Antibody mutations against ribosomal protein uL29

The target is large ribosomal subunit protein uL29 from Alkaliphilus metalliredigens: MKTNELRDMTDVELNQKLSDLKSELFNLRFQLATGQLENPLRIRNVRKDIARLKTILRENELKQVRA

The starting antibody Fv, numbered sequentially along each chain, is: VH: QVQLVQSGAEVKKPGASVKVSCKASGYTLTYAPINWVRQAPGQGLEWMGWIFPGNGKTDYAQKVQGRVTMTADTSTSTAYMDLRSLRSDDTAVYYCARMGDDEDLQGMDVWGQGTTVTVSS VL: DIVMTQTPLSLSVTPGQPASISCKSSQSLYSSELGNFFYWYLQKPGQPPQLLIYEASNRASGVPDRFSGSGSGTDFTLKISRVEAEDVGIYYCMQSLRFPYTFGQGTKVEIK

Predicted starting complex, target first:
């Protein structure tokens, strides 16, 4: 997901996306732990998306503090 | 900030059931799995199972498979572990522990205070 | 099940001296994408376990820098550079690569 698309989202939309990604990460972790995961790179990609979302949410928090 | 607070000690007879609660605060319960880990007196740590409260998916250790049910109530931010058909060797301290909700897979980063369950005749 | 074997099972240490604990897994815990699914916990007397080291070598928040983890694959080590009275307790290694998650037997660290 591109950073520009994420920056256009509201905090409500970003938190919903974060919840969805965390659910996907744990489903992938479950697949890994049961030996069913065929593509481990998906875990890495989901982790990167979560990190990007957290960065944007933190930037938004800092804008509110400065204001 | 992040806390898991468990229900109080229980004394049970063989054949009974126990339901231990684990109330989460300081984070959203649906964002991370809850592990249940027990420790018999003088013994090491034993993983019992795992629930992801976001979708209710569980996995249980073979030793307790068929006797344990793990659930979560997102409206009260509380996870539960129900252990049935209790035996004397189920006497232990039962812990809930959050699997870290960080992208770095931080393991069981927050633990409840423990719930002592004693099973005796 | 992945078996985690700790050595030694008991240590008696003079305050200020170093301590070292080894943990060996029956299978490799390393993933090229995600690193090592390996952790160290400390259980102080009368307390729940607390996370010390995650992904083999990273200190958890608030853990003093006298604690360090190393190793990869099947062989892992926890070192305490100078043992203090507050470090007394039982140390456990753990793996989270495969269900069931499994712990080592524990290493009891005491001050002599």

Nothing here is measured in a lab: all structures are predicted, and each effect is judged by how the model rates the interface.

What does heavy Ala32Tyr do in CDR-H1? Predicted affinity is higher. Alanine has no steady target contact, whereas the longer tyrosine hydrogen-bonds to target Lys22, which plausibly explains the gain. This mutant becomes the parent, the design that further mutations build on.

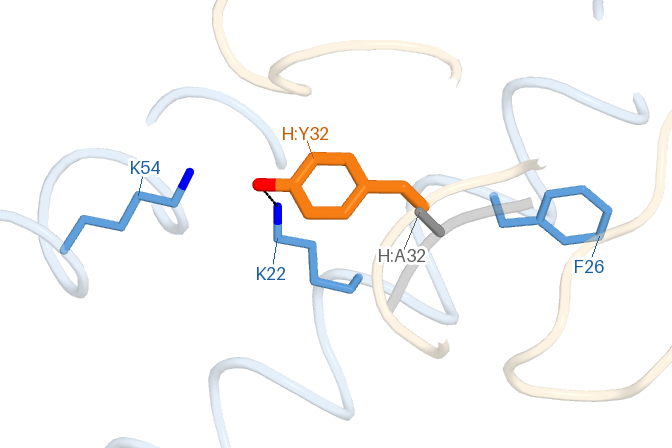
Heavy Ala32Tyr near target Lys22, Phe26 and Lys54, with the old side chain gray, the new one orange and target residues blue. Dashes in these pictures mark polar contacts in a single prediction; some don't hold up in repeat predictions, and the text doesn't count them.

How about heavy Tyr31Val with light Glu33Arg? The pair ranks worse. Valine keeps the tyrosine's contact with target Lys22 but loses Leu18 and Ser19. Arginine replaces a salt bridge to target Arg44 with two neighboring positive charges. Either change could be responsible.

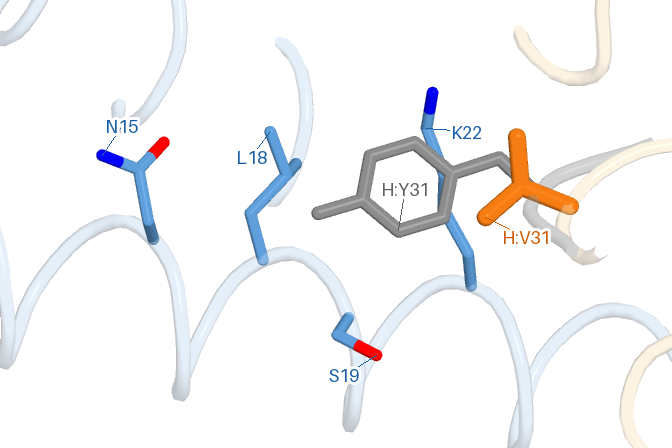
Heavy Tyr31Val near target Leu18, Ser19 and Lys22.

What if heavy Tyr31Ile comes alone? The ranking hardly moves, and the parent stays. Isoleucine touches only target Ser19, while heavy Asp101 and Glu103 take over from heavy Asp102 in pairing with target Lys22. The ring seems dispensable.

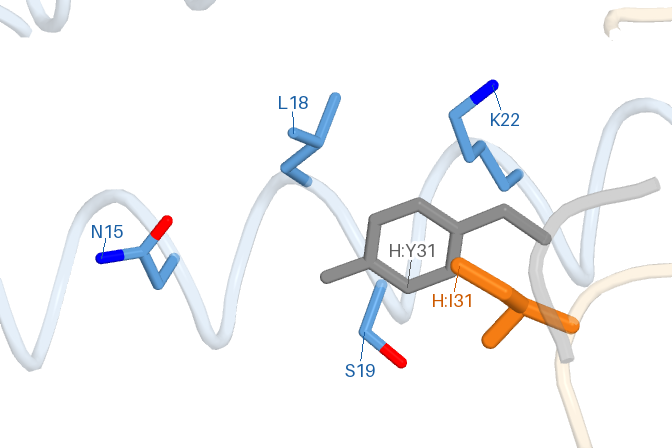
Heavy Tyr31Ile near target Leu18, Ser19 and Lys22.

Where does heavy Glu103Asp with light Glu33Arg land? It is far less likely to bind, by the model, which cannot place it reliably. In the parent, these glutamates form salt bridges with target Lys54 and Arg44, respectively. Shortening one and reversing the other's charge may undermine both.

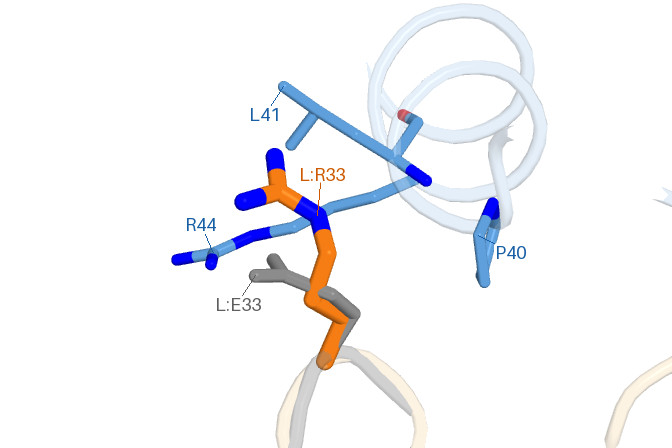
Light Glu33Arg, overlaid on the parent's pose, near target Pro40, Leu41 and Arg44.

What follows from light Ser96Asp and Phe99Leu in CDR-L3? The calculation favors them, and both carry forward. Aspartate forms a salt bridge with target Arg29, where serine had no stable partner. Leucine loses target Thr34 but preserves packing against Phe30 and Ala33, along with the backbone hydrogen bond to Ala33. The new charge pair is a plausible cause, though neither mutation is tested alone.

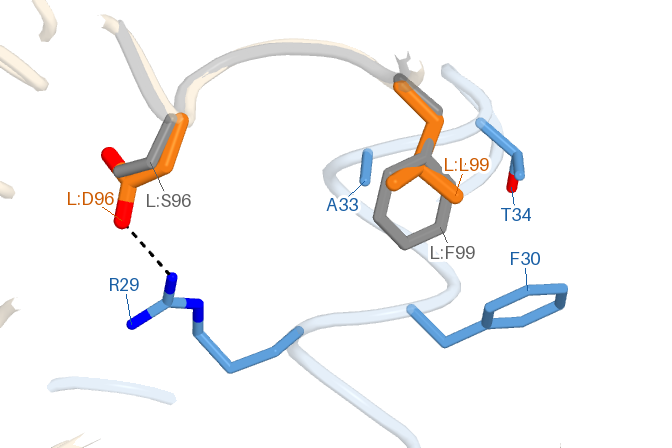
Light Ser96Asp and Phe99Leu near target Arg29, Phe30 and Ala33.

How do heavy Phe52Asn and Lys57Trp fare in CDR-H2? Predicted affinity is much lower. Asparagine still meets target Phe26 but loses Ser23. Tryptophan only grazes target Asn27, whereas lysine lay against Phe26 and Phe30. Together they probably leave these target rings less well covered.

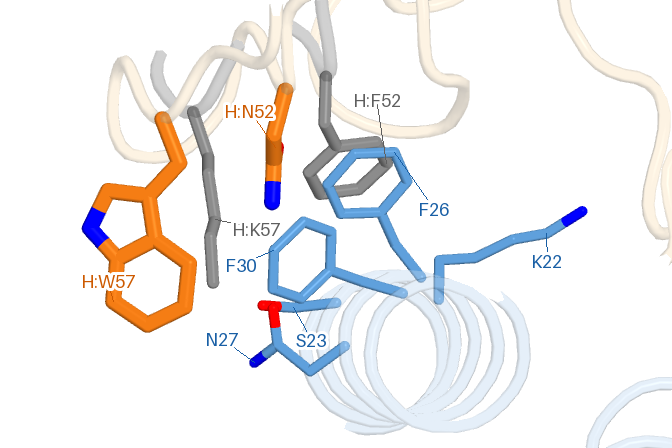
Heavy Phe52Asn and Lys57Trp near target Ser23, Phe26, Asn27 and Phe30.

And heavy Phe52Tyr with light Phe37Leu? This mutant ranks worse. Tyrosine retains the ring's packing and adds hydrogen bonds to the backbone of target Lys22 and Ser23, but leucine scarcely reaches target Leu32. The lost hydrophobic contact may matter more than the added bonds.

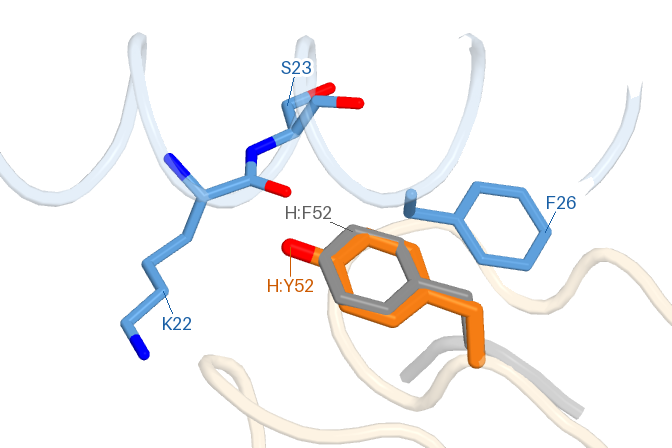
Heavy Phe52Tyr near target Lys22, Ser23 and Phe26.

What happens with heavy Gln106Arg, light Ser31Val and light Tyr101Trp? The trio is more likely to bind, by the model, and becomes the parent. Valine gains contact with target Pro40, and tryptophan rests against target Ala33, which tyrosine only brushed. Arginine sits near the like-charged target Arg47, and heavy Tyr32 loses its hydrogen bond. Added nonpolar packing may outweigh these apparent costs, but the contributions cannot be separated.

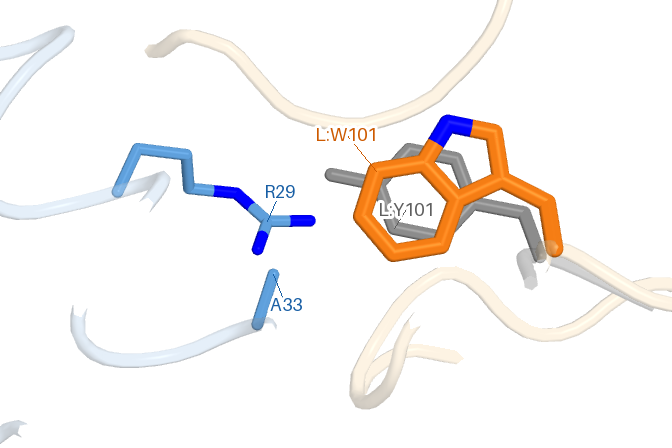
Light Tyr101Trp near target Arg29 and Ala33.

How does this parent take heavy Phe52Tyr, light Phe37Leu and light Arg98Gly? The calculation disfavors the set. Tyrosine hydrogen-bonds to the backbone of target Ser23, but leucine gives up packing against target Arg29 and Leu32, and glycine lacks arginine's hydrogen bond to the Leu32 backbone. A looser fit around that residue is a likely explanation.

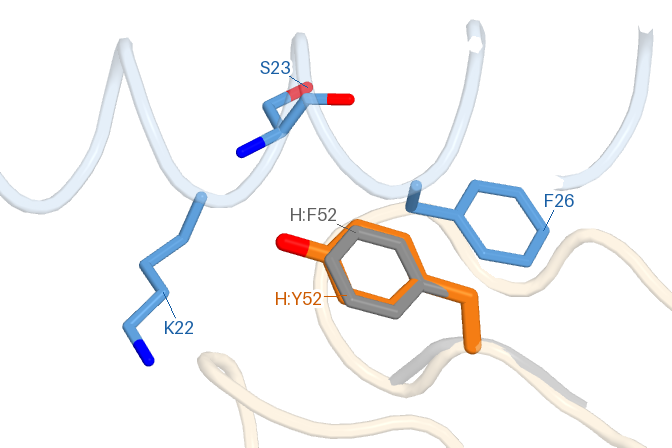
Heavy Phe52Tyr beside target Lys22, Ser23 and Phe26.

What of heavy Tyr32Phe, heavy Lys57Met and light Phe37Thr? Predicted affinity is lower. The new phenylalanine skims target Lys22 as tyrosine does, and methionine matches lysine's contacts with target Phe26 and Phe30. Threonine, however, loses target Arg29 and Leu32, again suggesting that light position 37 needs its ring.

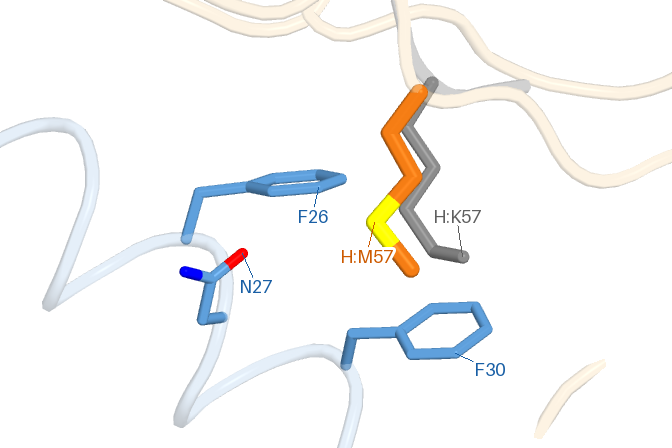
Heavy Lys57Met near target Phe26, Asn27 and Phe30.

What does heavy Leu105Thr do in CDR-H3? It ranks about level with the parent and is not kept. Leucine contacts target Leu25, Phe26 and Arg29, while threonine has no lasting partner. New hydrogen bonds from heavy Tyr32 to target Lys22 and Lys54 may compensate.

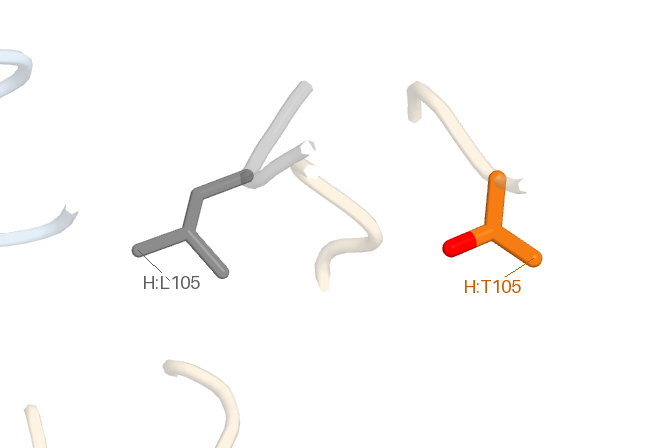
Heavy Leu105Thr, with the parent overlaid on the mutant's pose and no target residue close enough to draw.

How about heavy Tyr31Val with heavy Asp102Asn? This mutant is less likely to bind, by the model. Valine again touches only target Lys22. Neutral asparagine loses aspartate's salt bridge to target Lys54 and its backbone hydrogen bond with Lys22. Heavy Glu103 picks up the salt bridge, apparently without making up the difference.

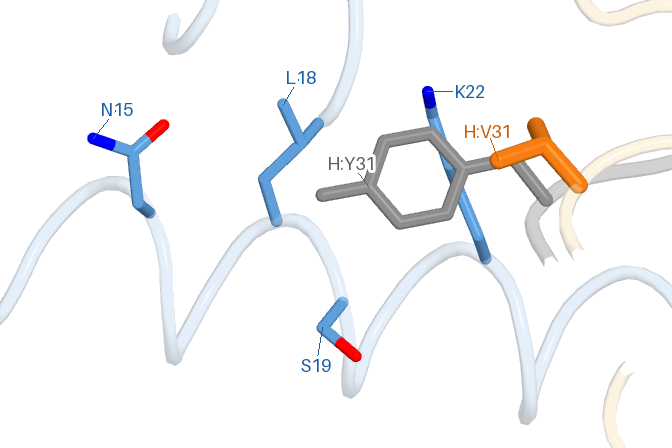
Heavy Tyr31Val beside target Leu18, Ser19 and Lys22.

Where do heavy Asn55Lys and Asp102Trp lead? They rank far worse. Lysine, like the asparagine before it, makes only glancing contact. Tryptophan lies against target Leu25, Phe26 and Arg29 instead of pairing with Lys54, and neighboring acids change partners. Removing an acid while adding a base probably suits this positively charged surface poorly.

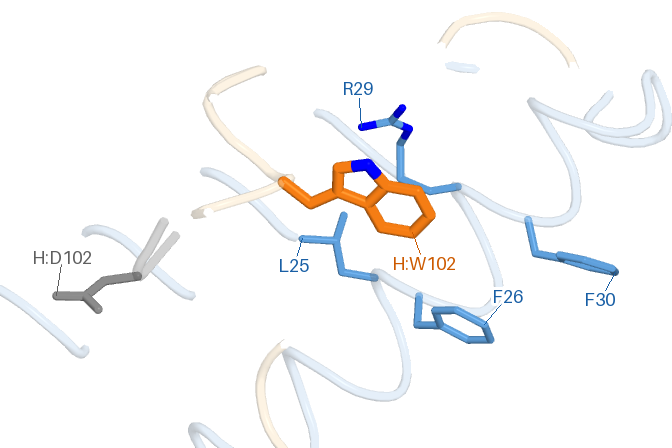
Heavy Asp102Trp near target Leu25, Phe26 and Arg29, with the parent overlaid on the mutant's pose.

And heavy Tyr31Asn alone? Predicted affinity is essentially unchanged, so tyrosine stays. Asparagine keeps target Lys22 and loses Leu18 and Ser19, just as valine does. This suggests that the two valine mutants suffer mainly from their accompanying mutations.

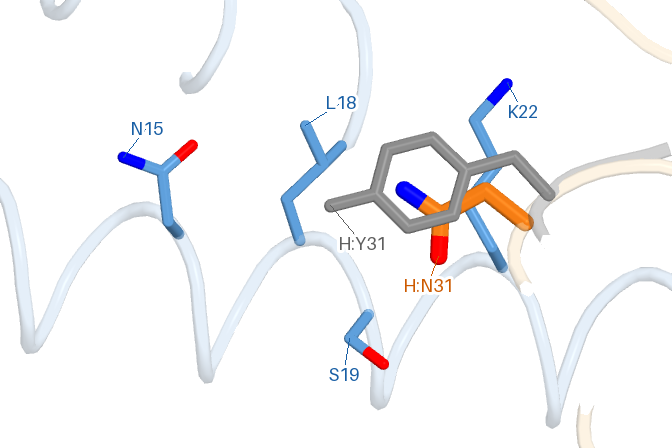
Heavy Tyr31Asn near target Leu18, Ser19 and Lys22.

What comes of heavy Asn55Tyr with light Arg98His? The calculation strongly disfavors them. Tyrosine gains packing against target Ser23 and Asn27 and a hydrogen bond to the latter. Yet histidine loses the bond to the target Leu32 backbone, and heavy Asp104 loses its salt bridge to target Arg47. These losses may dominate, though neither mutation can be singled out.

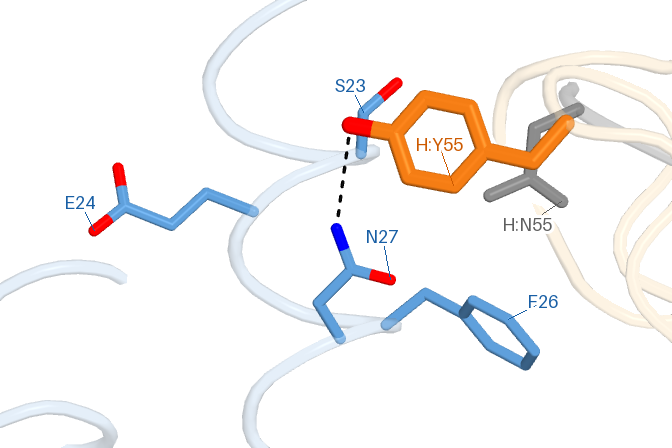
Heavy Asn55Tyr near target Ser23, Phe26 and Asn27.

How does light Leu99Met compare? It is about as likely to bind, by the model, and leucine remains. Methionine, also flexible and nonpolar, reproduces the packing against target Phe30 and Ala33 and keeps the bond between the two backbones.

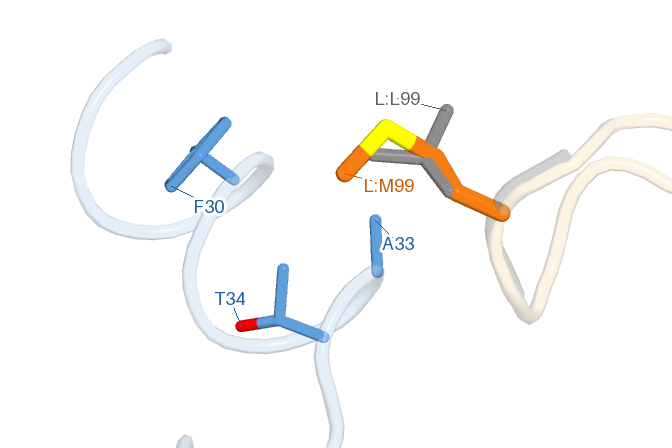
Light Leu99Met near target Phe30, Ala33 and Thr34.

What about two acids, heavy Tyr31Asp and Phe52Glu? Predicted affinity is lower. Aspartate forms a salt bridge with target Lys22 but leaves Leu18 and Ser19, while glutamate keeps target Phe26 and loses Ser23. Since heavy position 31 tolerates other changes, placing a charge against the target's ring is the likelier problem.

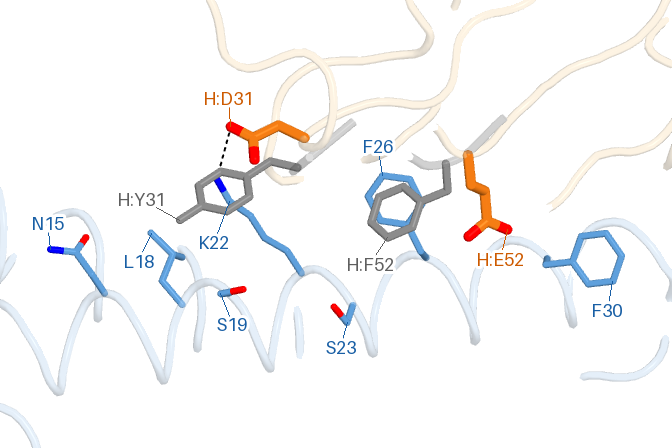
Heavy Tyr31Asp and Phe52Glu near target Lys22, Ser23 and Phe26.

What does heavy Phe52Tyr do by itself? It ranks about the same and is not adopted. The ring still covers target Ser23 and Phe26, and an added hydrogen bond to the Ser23 backbone brings no evident benefit. This points to the light chain mutations as the cost in the earlier mutants containing this tyrosine.

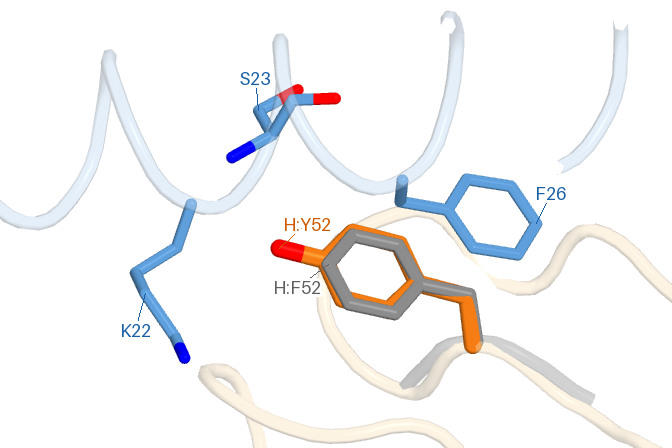
Heavy Phe52Tyr next to target Lys22, Ser23 and Phe26.

The best design overall carries heavy Ala32Tyr and Gln106Arg with light Ser31Val, Ser96Asp, Phe99Leu and Tyr101Trp. It ranks far better than the start and has a confidently predicted interface. Its sequence is: VH: QVQLVQSGAEVKKPGASVKVSCKASGYTLTYYPINWVRQAPGQGLEWMGWIFPGNGKTDYAQKVQGRVTMTADTSTSTAYMDLRSLRSDDTAVYYCARMGDDEDLRGMDVWGQGTTVTVSS VL: DIVMTQTPLSLSVTPGQPASISCKSSQSLYVSELGNFFYWYLQKPGQPPQLLIYEASNRASGVPDRFSGSGSGTDFTLKISRVEAEDVGIYYCMQDLRLPWTFGQGTKVEIK

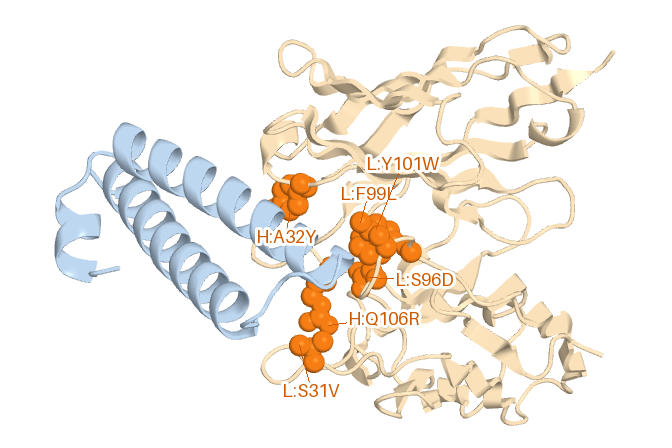
The final complex, with the target pale blue, the binder pale orange and side chains that differ from the start as orange spheres.

Against this target, the predictions favor acids placed to meet its basic residues: heavy Asp102 with target Lys54, heavy Asp104 with target Arg47, light Glu33 with target Arg44, and light Asp96 with target Arg29.

They also favor covering the nonpolar parts of its helices. Heavy Trp50, heavy Lys57 and a phenylalanine or tyrosine at heavy position 52 surround target Phe26 and Phe30. Light Phe37 and Arg98 hold target Leu32 through packing and a hydrogen bond. Light Trp101 and a leucine or methionine at light position 99 meet target Ala33, while light Val31 meets target Pro40. Heavy positions 31 and 105 appear more forgiving.

Judging from combined mutations, the predictions argue against removing the paired acids, shrinking light Phe37, replacing light Arg98, or swapping the ring at heavy position 52 for a smaller polar side chain, even when a new hydrogen bond or salt bridge appears elsewhere.